The target is a DUF148 domain-containing protein from Onchocercidae.

Target sequence: MGNYAPEKGIFGEELLKHPSGFKLLNEKVRKRSFELVDKIVNRKCDKKVVEVFDDLSNEICSAADLAECVRNMHSIKEFSTAAEESMKDFTELVESLNTRSDLYKALKDSLEAESSSLTDIDKRTALLFLDDFEQAGVNLPQTQDKLSTEVISLIWIECYVDS

Starting minibinder sequence: SDRFKRKFLRYVLERMDFRARQYFFKYVSEIVSAAAARTGSGDNGFTEEVYLELRSLLLEVLKNKKATPRLKERIRKWLRFMKEAYEERNQ

Folding the sequences together gives this model.
Amino acid sequence: MGNYAPEKGIFGEELLKHPSGFKLLNEKVRKRSFELVDKIVNRKCDKKVVEVFDDLSNEICSAADLAECVRNMHSIKEFSTAAEESMKDFTELVESLNTRSDLYKALKDSLEAESSSLTDIDKRTALLFLDDFEQAGVNLPQTQDKLSTEVISLIWIECYVDS
Amino acid sequence: SDRFKRKFLRYVLERMDFRARQYFFKYVSEIVSAAAARTGSGDNGFTEEVYLELRSLLLEVLKNKKATPRLKERIRKWLRFMKEAYEERNQ
């Protein structure tokens, strides 16, 4: 077990009293993410679709940022190792979401259906999400899942290796 | 290092928050690794110099009116995490 676990968990995160808490964090984030995905694909959003996409992105990134901070900065190896495994799981989640054509279609349709209520910021945000989907190849007609996975992996690897 | 800072700031200004995040943590990994190599200690390189460098960069983003509110909130969390990690390391 790590040398020190704060009473409230590292960085005040209740789930992170022990390195194994990262597994629980990933499960919590995955569950919350799929609740938002369900709202998007089944047209159950109680606000603009792009805002729910932004909430989905924030849910994942807030936890992934925590894992990245621990991985690079924490002095206790067991926490750093658990954070690295957590980042792999978040990466897989993001890659799986970027290959979902139903998410892509929902966002694309919302630009037209909600056009009168979208601000300039909303439109730019939506275009950035659509760009991420299209870079993953979700709109390609053949072998989408394989191509999309390879593109995402290459971009991710390039960011970490090209240094 | 200025190359990474410029690219990070560009992503911030273009509101590419996910890519800004990616480049920030790539930069973190590189400067932590470089500092560890310079000290020869075998411990990670999250030194005072590295902490102050990263802190300075993030504070500049917080002053920028074009950075999104959600990114600024995320950066405030990064600053809190870094401070806590640095203080624990010095106990």
């Amino acid at each position: 077990m790590g040398n020190y676990a704060p009473e409230k968990g590292i960085f005040g995160e209740e789930l992170l009293k022990h390195p194994s808490g990262f597994k629980l964090l990933n499960e919590k984030v995955r569950k919350r993410s799929f609740e938002l995905v369900d709202k998007i694909v089944n047209r159950k959003c109680d606000k603009k679709v792009v805002e729910v996409f932004d909430d989905l992105s924030n849910e994942i990134c807030s936890a992934a940022d925590l894992a990245e901070c621990v991985r690079n900065m924490h002095s206790i190896k067991e926490f750093s190792t658990a954070a690295e495994e957590s980042m792999k799981d978040f990466t897989e989640l993001v890659e799986s979401l970027n290959t979902r054509s139903d998410l892509y279609k929902a966002l694309k349709d919302s630009l037209e259906a909600e056009s009168s209520s979208l601000t300039d910021i909303d439109k730019r945000t939506a275009l950035l999400f659509l760009d991420d989907f299209e870079q993953a190849g979700v709109n390609l007609p053949q072998t989408q899942d394989k191509l999309s996975t390879e593109v995402i992996s290459l971009i991710w690897i390039e960011c970490y290796v090209d240094s | 290092s200025d190359r990474f800072k410029r690219k990070f700031l560009r992503y911030v200004l273009e509101r590419m928050d996910f890519r800004a995040r990616q480049y920030f943590f790539k930069y973190v990994s590189e400067i932590v690794s470089a500092a560890a190599a310079r000290t020869g200690s075998g411990d990670n390189g999250f030194t005072e110099e590295v902490y102050l460098e990263l802190r300075s960069l993030l504070l500049e983003v917080l002053k920028n009116k074009k950075a999104t509110p959600r990114l600024k909130e995320r950066i405030r969390k990064w600053l809190r995490f870094m401070k806590e990690a640095y203080e624990e390391r010095n106990q």

All structures here were predicted, and every outcome was computed from their interfaces rather than measured.

## Variant 1: Phe81Trp

The first edit was Phe81Trp, in the binder's fourth helix, where phenylalanine lay against the target's Phe11, Leu66 and Cys69. The modelled interface improved, and the edit was carried forward. Tryptophan kept those contacts and also reached the target's Asp65. Its larger ring probably covered this mostly hydrophobic patch more completely.

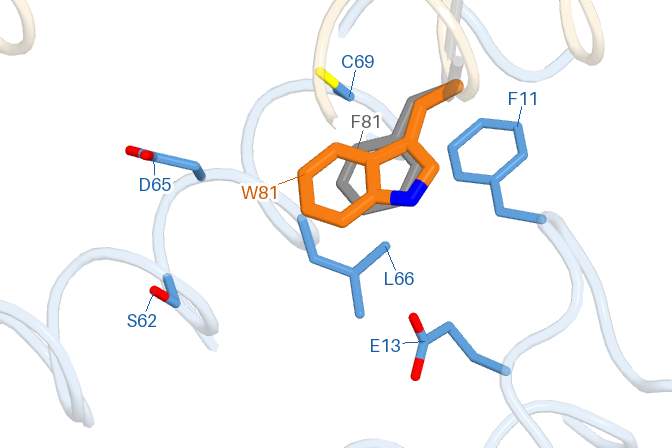
Phe81Trp, with the old side chain in gray, the new one in orange and target residues, including Phe11, Asp65, Leu66 and Cys69, in blue. These views use one predicted model apiece and draw its polar contacts as dashes; some don't hold up in repeat predictions, and the text doesn't count them.

## Variant 2: Phe18Leu and Glu84Ile

Phe18Leu changed a second-helix residue that rested on the target's Cys61, and Glu84Ile a fourth-helix residue beside the target's Phe11. The modelled interface was essentially unchanged, so neither edit was kept. Leu18 only grazed the target's Ser57, Cys61 and Trp156, while Ile84 preserved the Phe11 contact. Elsewhere, the binder's Trp81 gained a hydrogen bond to the target's Glu13, and its Arg15 loosened from the target's Ile121. Small gains and losses may have cancelled.

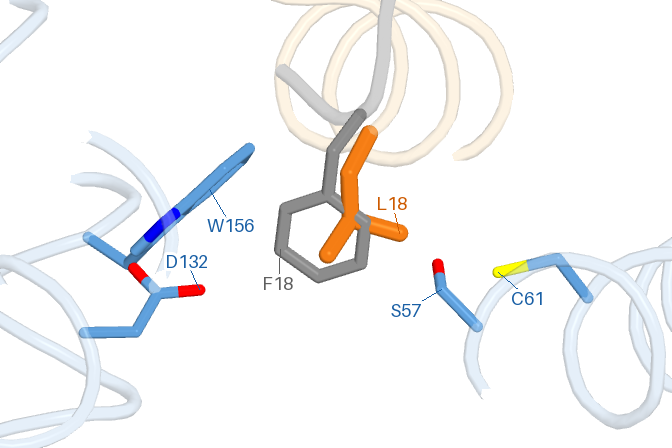
Phe18Leu beside the target's Ser57, Cys61 and Trp156.

## Variant 3: Arg74His and Glu84Pro

Arg74His and Glu84Pro both fell in the fourth helix, where Arg74 hydrogen-bonded to the target's Asn58 and Glu84 touched its Phe11. The modelled interface deteriorated sharply. His74 scarcely reached Asn58, Pro84 made no lasting contact, and the binder shifted, losing the salt bridge from its Arg19 to the target's Asp131. Histidine is shorter than arginine and usually uncharged, and proline disrupts helical hydrogen bonding, so either could have been responsible.

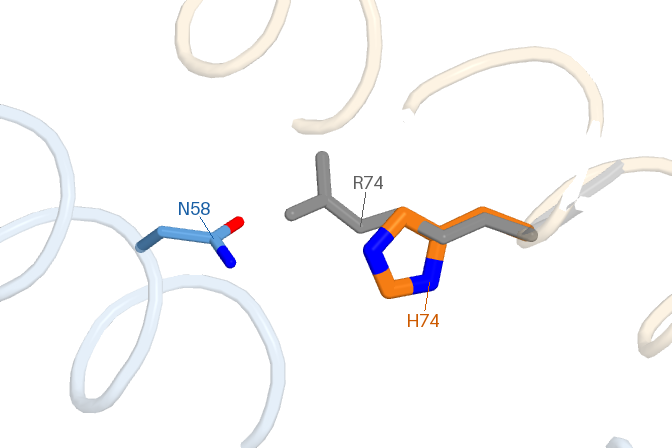
Arg74His near the target's Asn58, with the old binder superimposed on the new pose.

## Variant 4: Val28His and Phe46Met

Val28His replaced a second-helix valine lying against the target's Asn72, and Phe46Met a loop phenylalanine against its Met73. With this pair, the modelled interface deteriorated. His28 touched Asn72 and Met73, and Met46 stayed on Met73, but the binder moved. Its Arg15 gained polar contacts, while its Phe18 left the target's Cys61 and its Arg19 lost the salt bridge to Asp131. A bulkier, more polar residue at 28 or a more flexible one at 46 may have unsettled the fit.

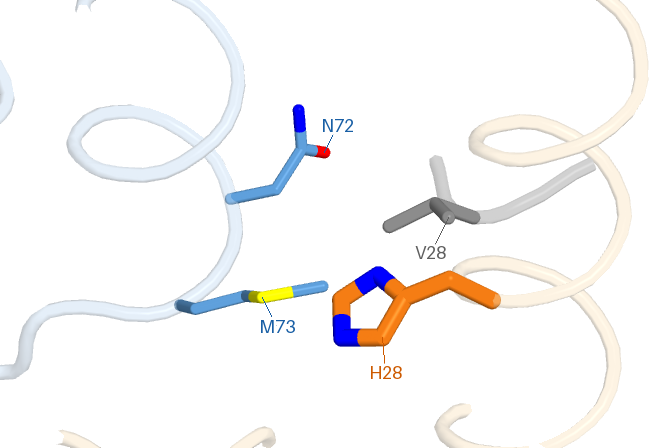
Val28His beside the target's Asn72 and Met73.

## Variant 5: Phe18Asn and Gln22Asn

Phe18Asn and Gln22Asn placed asparagines in the second helix. Phe18 had rested on the target's Cys61, whereas Gln22 had no consistent partner. The modelled interface improved, and both edits joined Trp81 in the best design so far. Asn18 hydrogen-bonded to the target's Ser57, and Asn22 brushed its Trp156. The binder's Arg74 also exchanged its hydrogen bond to Asn58 for a salt bridge with the target's Asp65. A small amide may suit the polar Ser57 better than a ring does, but neither edit was tested alone.

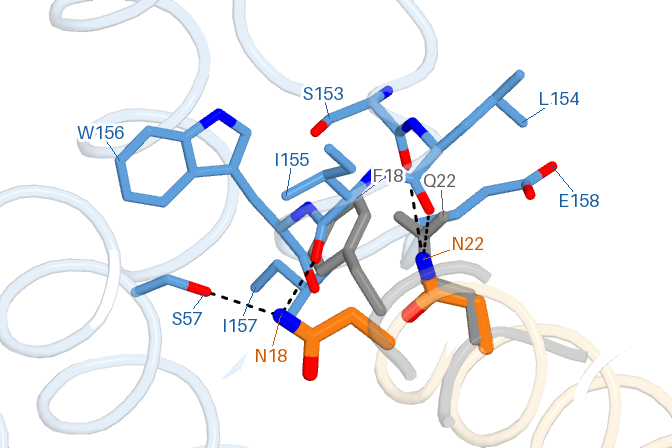
Phe18Asn and Gln22Asn with the target's Ser57 and the stretch from Ser153 to Glu158.

## Variant 6: Ser41Leu

Ser41Leu altered a binder loop residue that had no regular contact with the target. The modelled interface deteriorated. Leucine made no lasting contact either, and the binder's Asn18 actually gained one with the target's Cys61, so the contacts did not explain the result. Possibly the loop accommodated a small polar residue better than an exposed hydrophobic one.

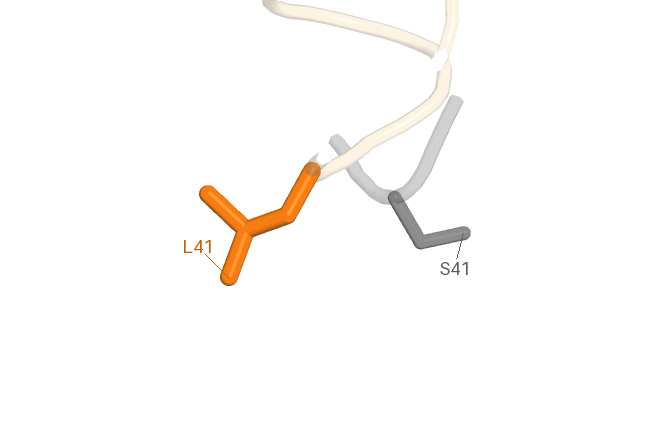
Ser41Leu, with no target residue near enough to be drawn.

## Variant 7: Asn22Ile

Asn22Ile put a branched hydrophobic side chain where asparagine had lightly touched the target's Trp156. This left the modelled interface about as it was, and Asn22 stayed. Isoleucine settled against the target's Leu154 and Trp156, while the binder's Arg74 switched back from Asp65 to Asn58. Extra hydrophobic contact here apparently offered little net benefit.

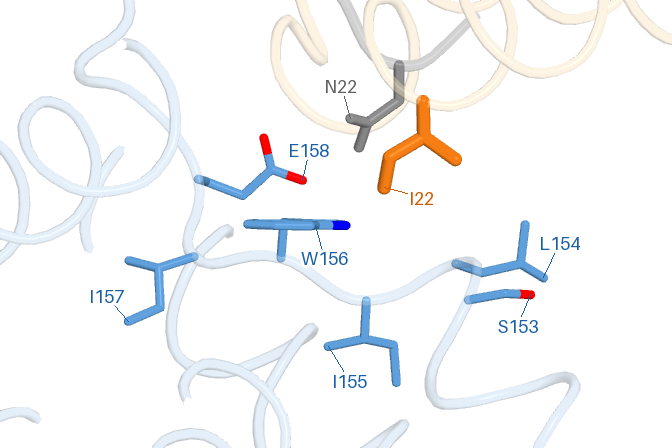
Asn22Ile alongside the target's Ser153 to Glu158, including Leu154 and Trp156.

## Variant 8: Val28Arg and Phe46Met

Val28Arg was paired with Phe46Met, at the binder positions touching the target's Asn72 and Met73, respectively. The modelled interface deteriorated severely. The binder could no longer be placed reliably, so no new contacts could be read. A long, charged arginine may fit poorly in a space that suited valine, although Phe46Met, shared with variant 4, could have contributed to both setbacks.

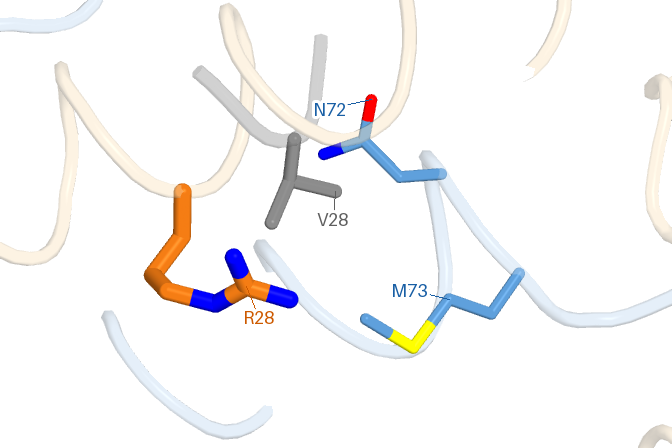
Val28Arg near the target's Asn72 and Met73, with the variant superimposed on the earlier design's pose.

## Variant 9: Asn22Phe and Trp81Leu

Asn22Phe enlarged the residue that skimmed the target's Trp156. Trp81Leu shrank the one spanning the target's Phe11, Asp65, Leu66 and Cys69. Together they made the modelled interface deteriorate. Phe22 met the target's Leu154 and Ile157, but Leu81 fell short of Asp65, and the binder's Arg80 lost a hydrogen bond to the backbone of Phe11. Reduced coverage at 81 was a plausible cause, though this pair could not establish it.

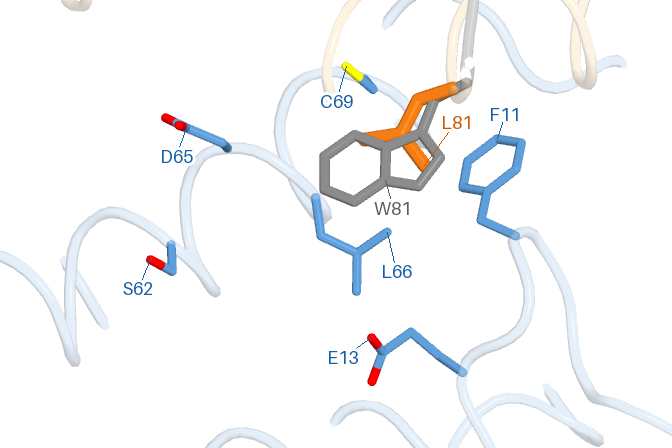
Trp81Leu among the target's Phe11, Asp65, Leu66 and Cys69.

## Variant 10: Asn22Phe and Ala67Leu

Asn22Phe, at the position bordering the target's Trp156, was now combined with Ala67Leu, at a loop position with no stable target contact. The modelled interface held level, and neither edit was adopted. Phe22 merely grazed the target's Ser153, and Leu67 found no steady partner. Phenylalanine at 22 thus seemed tolerated but without a well-defined site, which strengthened the suspicion on Trp81Leu in variant 9.

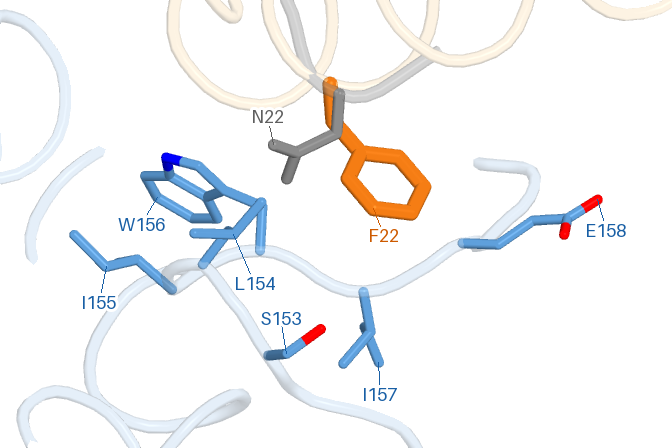
Asn22Phe next to the target's Ser153 to Glu158.

## Variant 11: Arg15Asp

Arg15Asp reversed the charge of a binder loop residue in marginal contact with the target's Ile121. No appreciable change followed in the modelled interface, and Arg15 was retained. Aspartate came only loosely against the target's Arg124, without forming a salt bridge. The position was probably too peripheral for its charge to matter much.

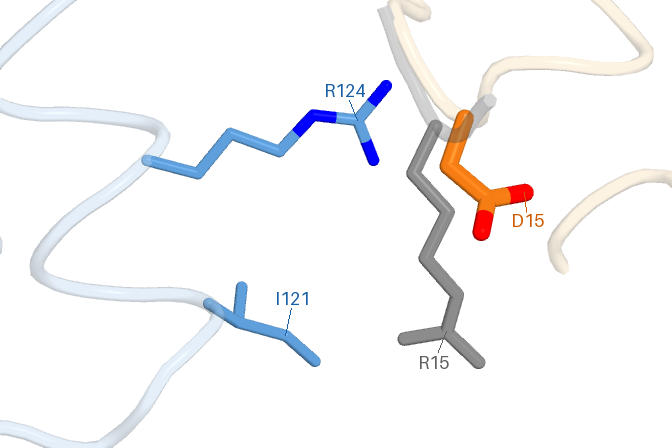
Arg15Asp near the target's Ile121 and Arg124.

## Variant 12: Val28Ile and Phe46Tyr

Val28Ile added a carbon to the side chain facing the target's Asn72, and Phe46Tyr added a hydroxyl to the ring on its Met73. The modelled interface stayed about the same, and the pair was set aside. Ile28 reached both Asn72 and Met73, Tyr46 remained on Met73, and the binder's Asn44 gained a hydrogen bond to that methionine's backbone. Unlike the earlier pairs at these positions, this one preserved a branched aliphatic residue and an aromatic ring, which probably explained why it was tolerated.

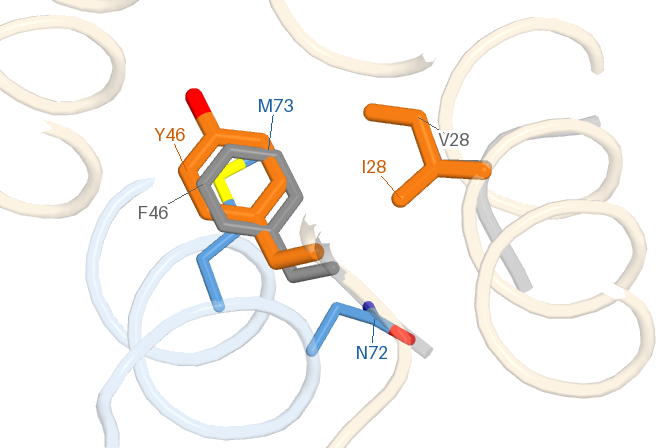
Val28Ile and Phe46Tyr with the target's Asn72 and Met73.

## Variant 13: Phe46Tyr and Glu88Phe

Phe46Tyr, at the loop position against the target's Met73, was next combined with Glu88Phe, late in the fourth helix, where glutamate only skirted the target's His74 and Ile76. The modelled interface improved, and both edits were carried forward. Tyr46 kept the Met73 contact, while Phe88 nestled against the target's Tyr4, His74 and Ile76. Those rings and the nonpolar isoleucine plausibly suited phenylalanine better than a carboxylate, although the contribution of each edit was not isolated.

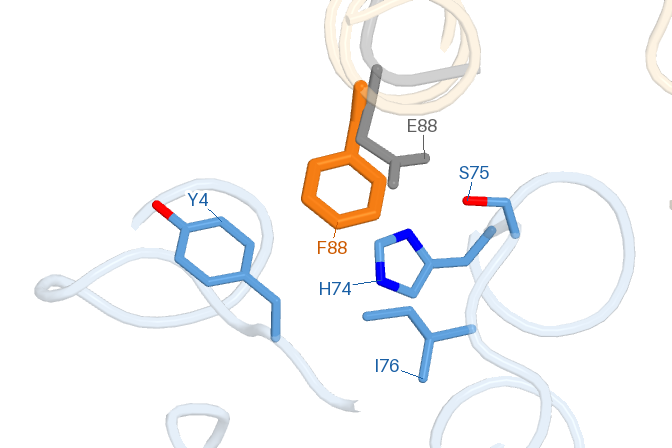
Glu88Phe among the target's Tyr4, His74, Ser75 and Ile76.

## Variant 14: Gln91Glu

Gln91Glu added a negative charge to the binder's last residue, which had faint contact with the target's Tyr4. The modelled interface neither improved nor deteriorated noticeably, so Gln91 remained. Glutamate had no persistent partner, while the binder's Arg89 came against the target's Ser75. The end of the chain probably contributed little.

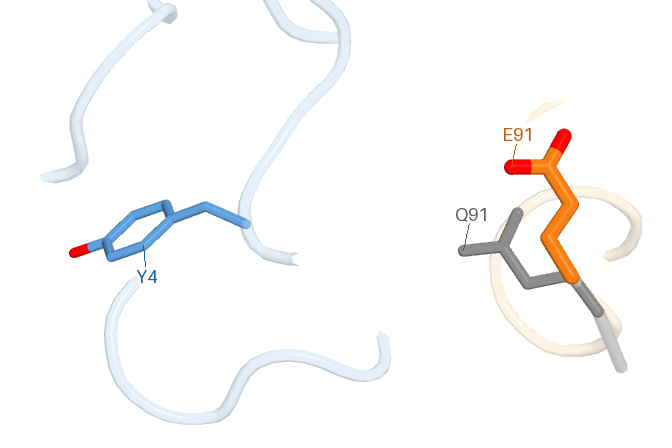
Gln91Glu near the target's Tyr4.

## Variant 15: Phe25Leu and Gln91Tyr

Phe25Leu changed a second-helix ring that stretched across the target's Asp65, Glu68 and Cys69, and Gln91Tyr changed the terminal residue near its Tyr4. Here the modelled interface deteriorated. Leu25 retained only Glu68, and Tyr91 just brushed the target's Asn3. The binder's Arg19 lost its salt bridge to the target's Asp132, though its Arg70 gained contacts with Asp54, Asp55 and Asn58. Leucine may have covered too little of the target helix, but an effect of Tyr91 could not be excluded.

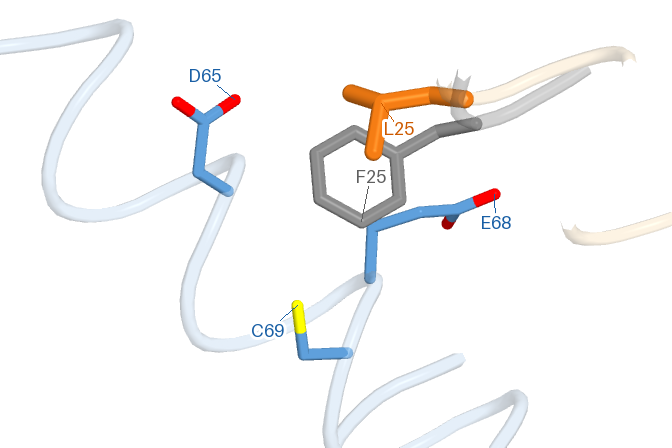
Phe25Leu facing the target's Asp65, Glu68 and Cys69.

## Variant 16: Trp81Leu

Trp81Leu was tested alone, replacing the ring that lay over the target's Phe11, Asp65, Leu66 and Cys69. The modelled interface deteriorated. Leucine again missed Asp65 while keeping the other contacts, and the binder shifted. Since tryptophan had also outperformed phenylalanine, this patch appeared to reward a broad aromatic surface rather than hydrophobicity alone.

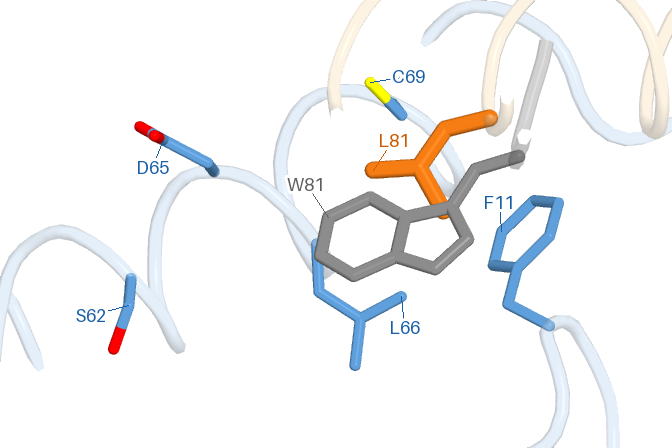
Trp81Leu with the target's Phe11, Ser62, Asp65, Leu66 and Cys69.

## Variant 17: Tyr11Phe

Tyr11Phe removed a hydroxyl from a residue in the binder's first helix that did not consistently touch the target. The modelled interface was little affected, and tyrosine was kept. The new phenylalanine likewise formed no steady contact, suggesting that the hydroxyl had no important role at the interface.

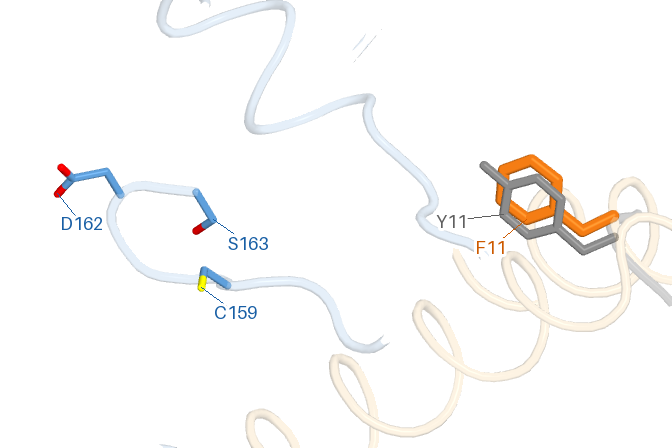
The binder's Tyr11Phe edit near the target's Cys159, Asp162 and Ser163.

## Variant 18: Phe25Lys and Trp81Lys

Phe25Lys and Trp81Lys replaced rings that both touched the target's Asp65 and Cys69, with Phe25 also meeting its Glu68 and Trp81 its Phe11 and Leu66. The modelled interface deteriorated drastically, and no dependable placement of the binder emerged. Although acidic residues lay nearby, flexible, charged lysines probably could not replace the packing that the rings supplied. The loss could not be divided between the edits.

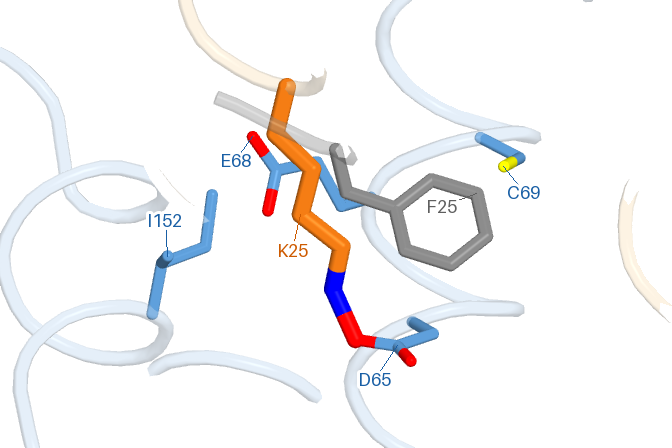
Phe25Lys near the target's Asp65, Glu68, Cys69 and Ile152.

## The final design

The best design overall was variant 13, carrying Phe18Asn, Gln22Asn, Phe46Tyr, Phe81Trp and Glu88Phe. Its modelled interface was greatly improved over the start and was predicted with confidence.

Final sequence: SDRFKRKFLRYVLERMDNRARNYFFKYVSEIVSAAAARTGSGDNGYTEEVYLELRSLLLEVLKNKKATPRLKERIRKWLRWMKEAYEFRNQ

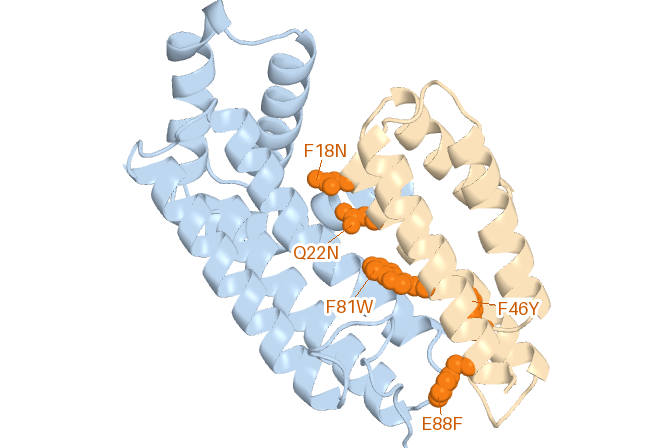
The whole final complex, with the target in pale blue, the binder in pale orange and the side chains that differ from the start as orange spheres.

## What the target wants from a binder

The predictions favored aromatic side chains along the target surface from Asp65 to Ile76 and on the adjoining Tyr4 and Phe11. The clearest preference was for tryptophan at binder position 81, covering the target's Phe11, Asp65, Leu66 and Cys69. With less direct evidence, they favored phenylalanine at 25 across Asp65, Glu68 and Cys69, phenylalanine at 88 against Tyr4, His74 and Ile76, an aromatic ring at 46 on Met73, and valine or isoleucine at 28 beside Asn72.

The rest of the modelled interface was largely polar. The binder's Asn18 and Arg74 hydrogen-bonded to the target's Ser57 and Asn58, respectively. Binder arginines 19, 21 and 70 paired with target aspartates, and Trp78 hydrogen-bonded to Asp65, although these positions were never varied. Edits at binder positions 11, 15, 22 and 91 made little difference when tried alone.

The predictions argued against leucine at 81 or in the loop at 41. From paired edits, they also cautioned against shrinking the ring at 25, lysines at 25 and 81, histidine or arginine at 28 with methionine at 46, and histidine at 74 with proline at 84.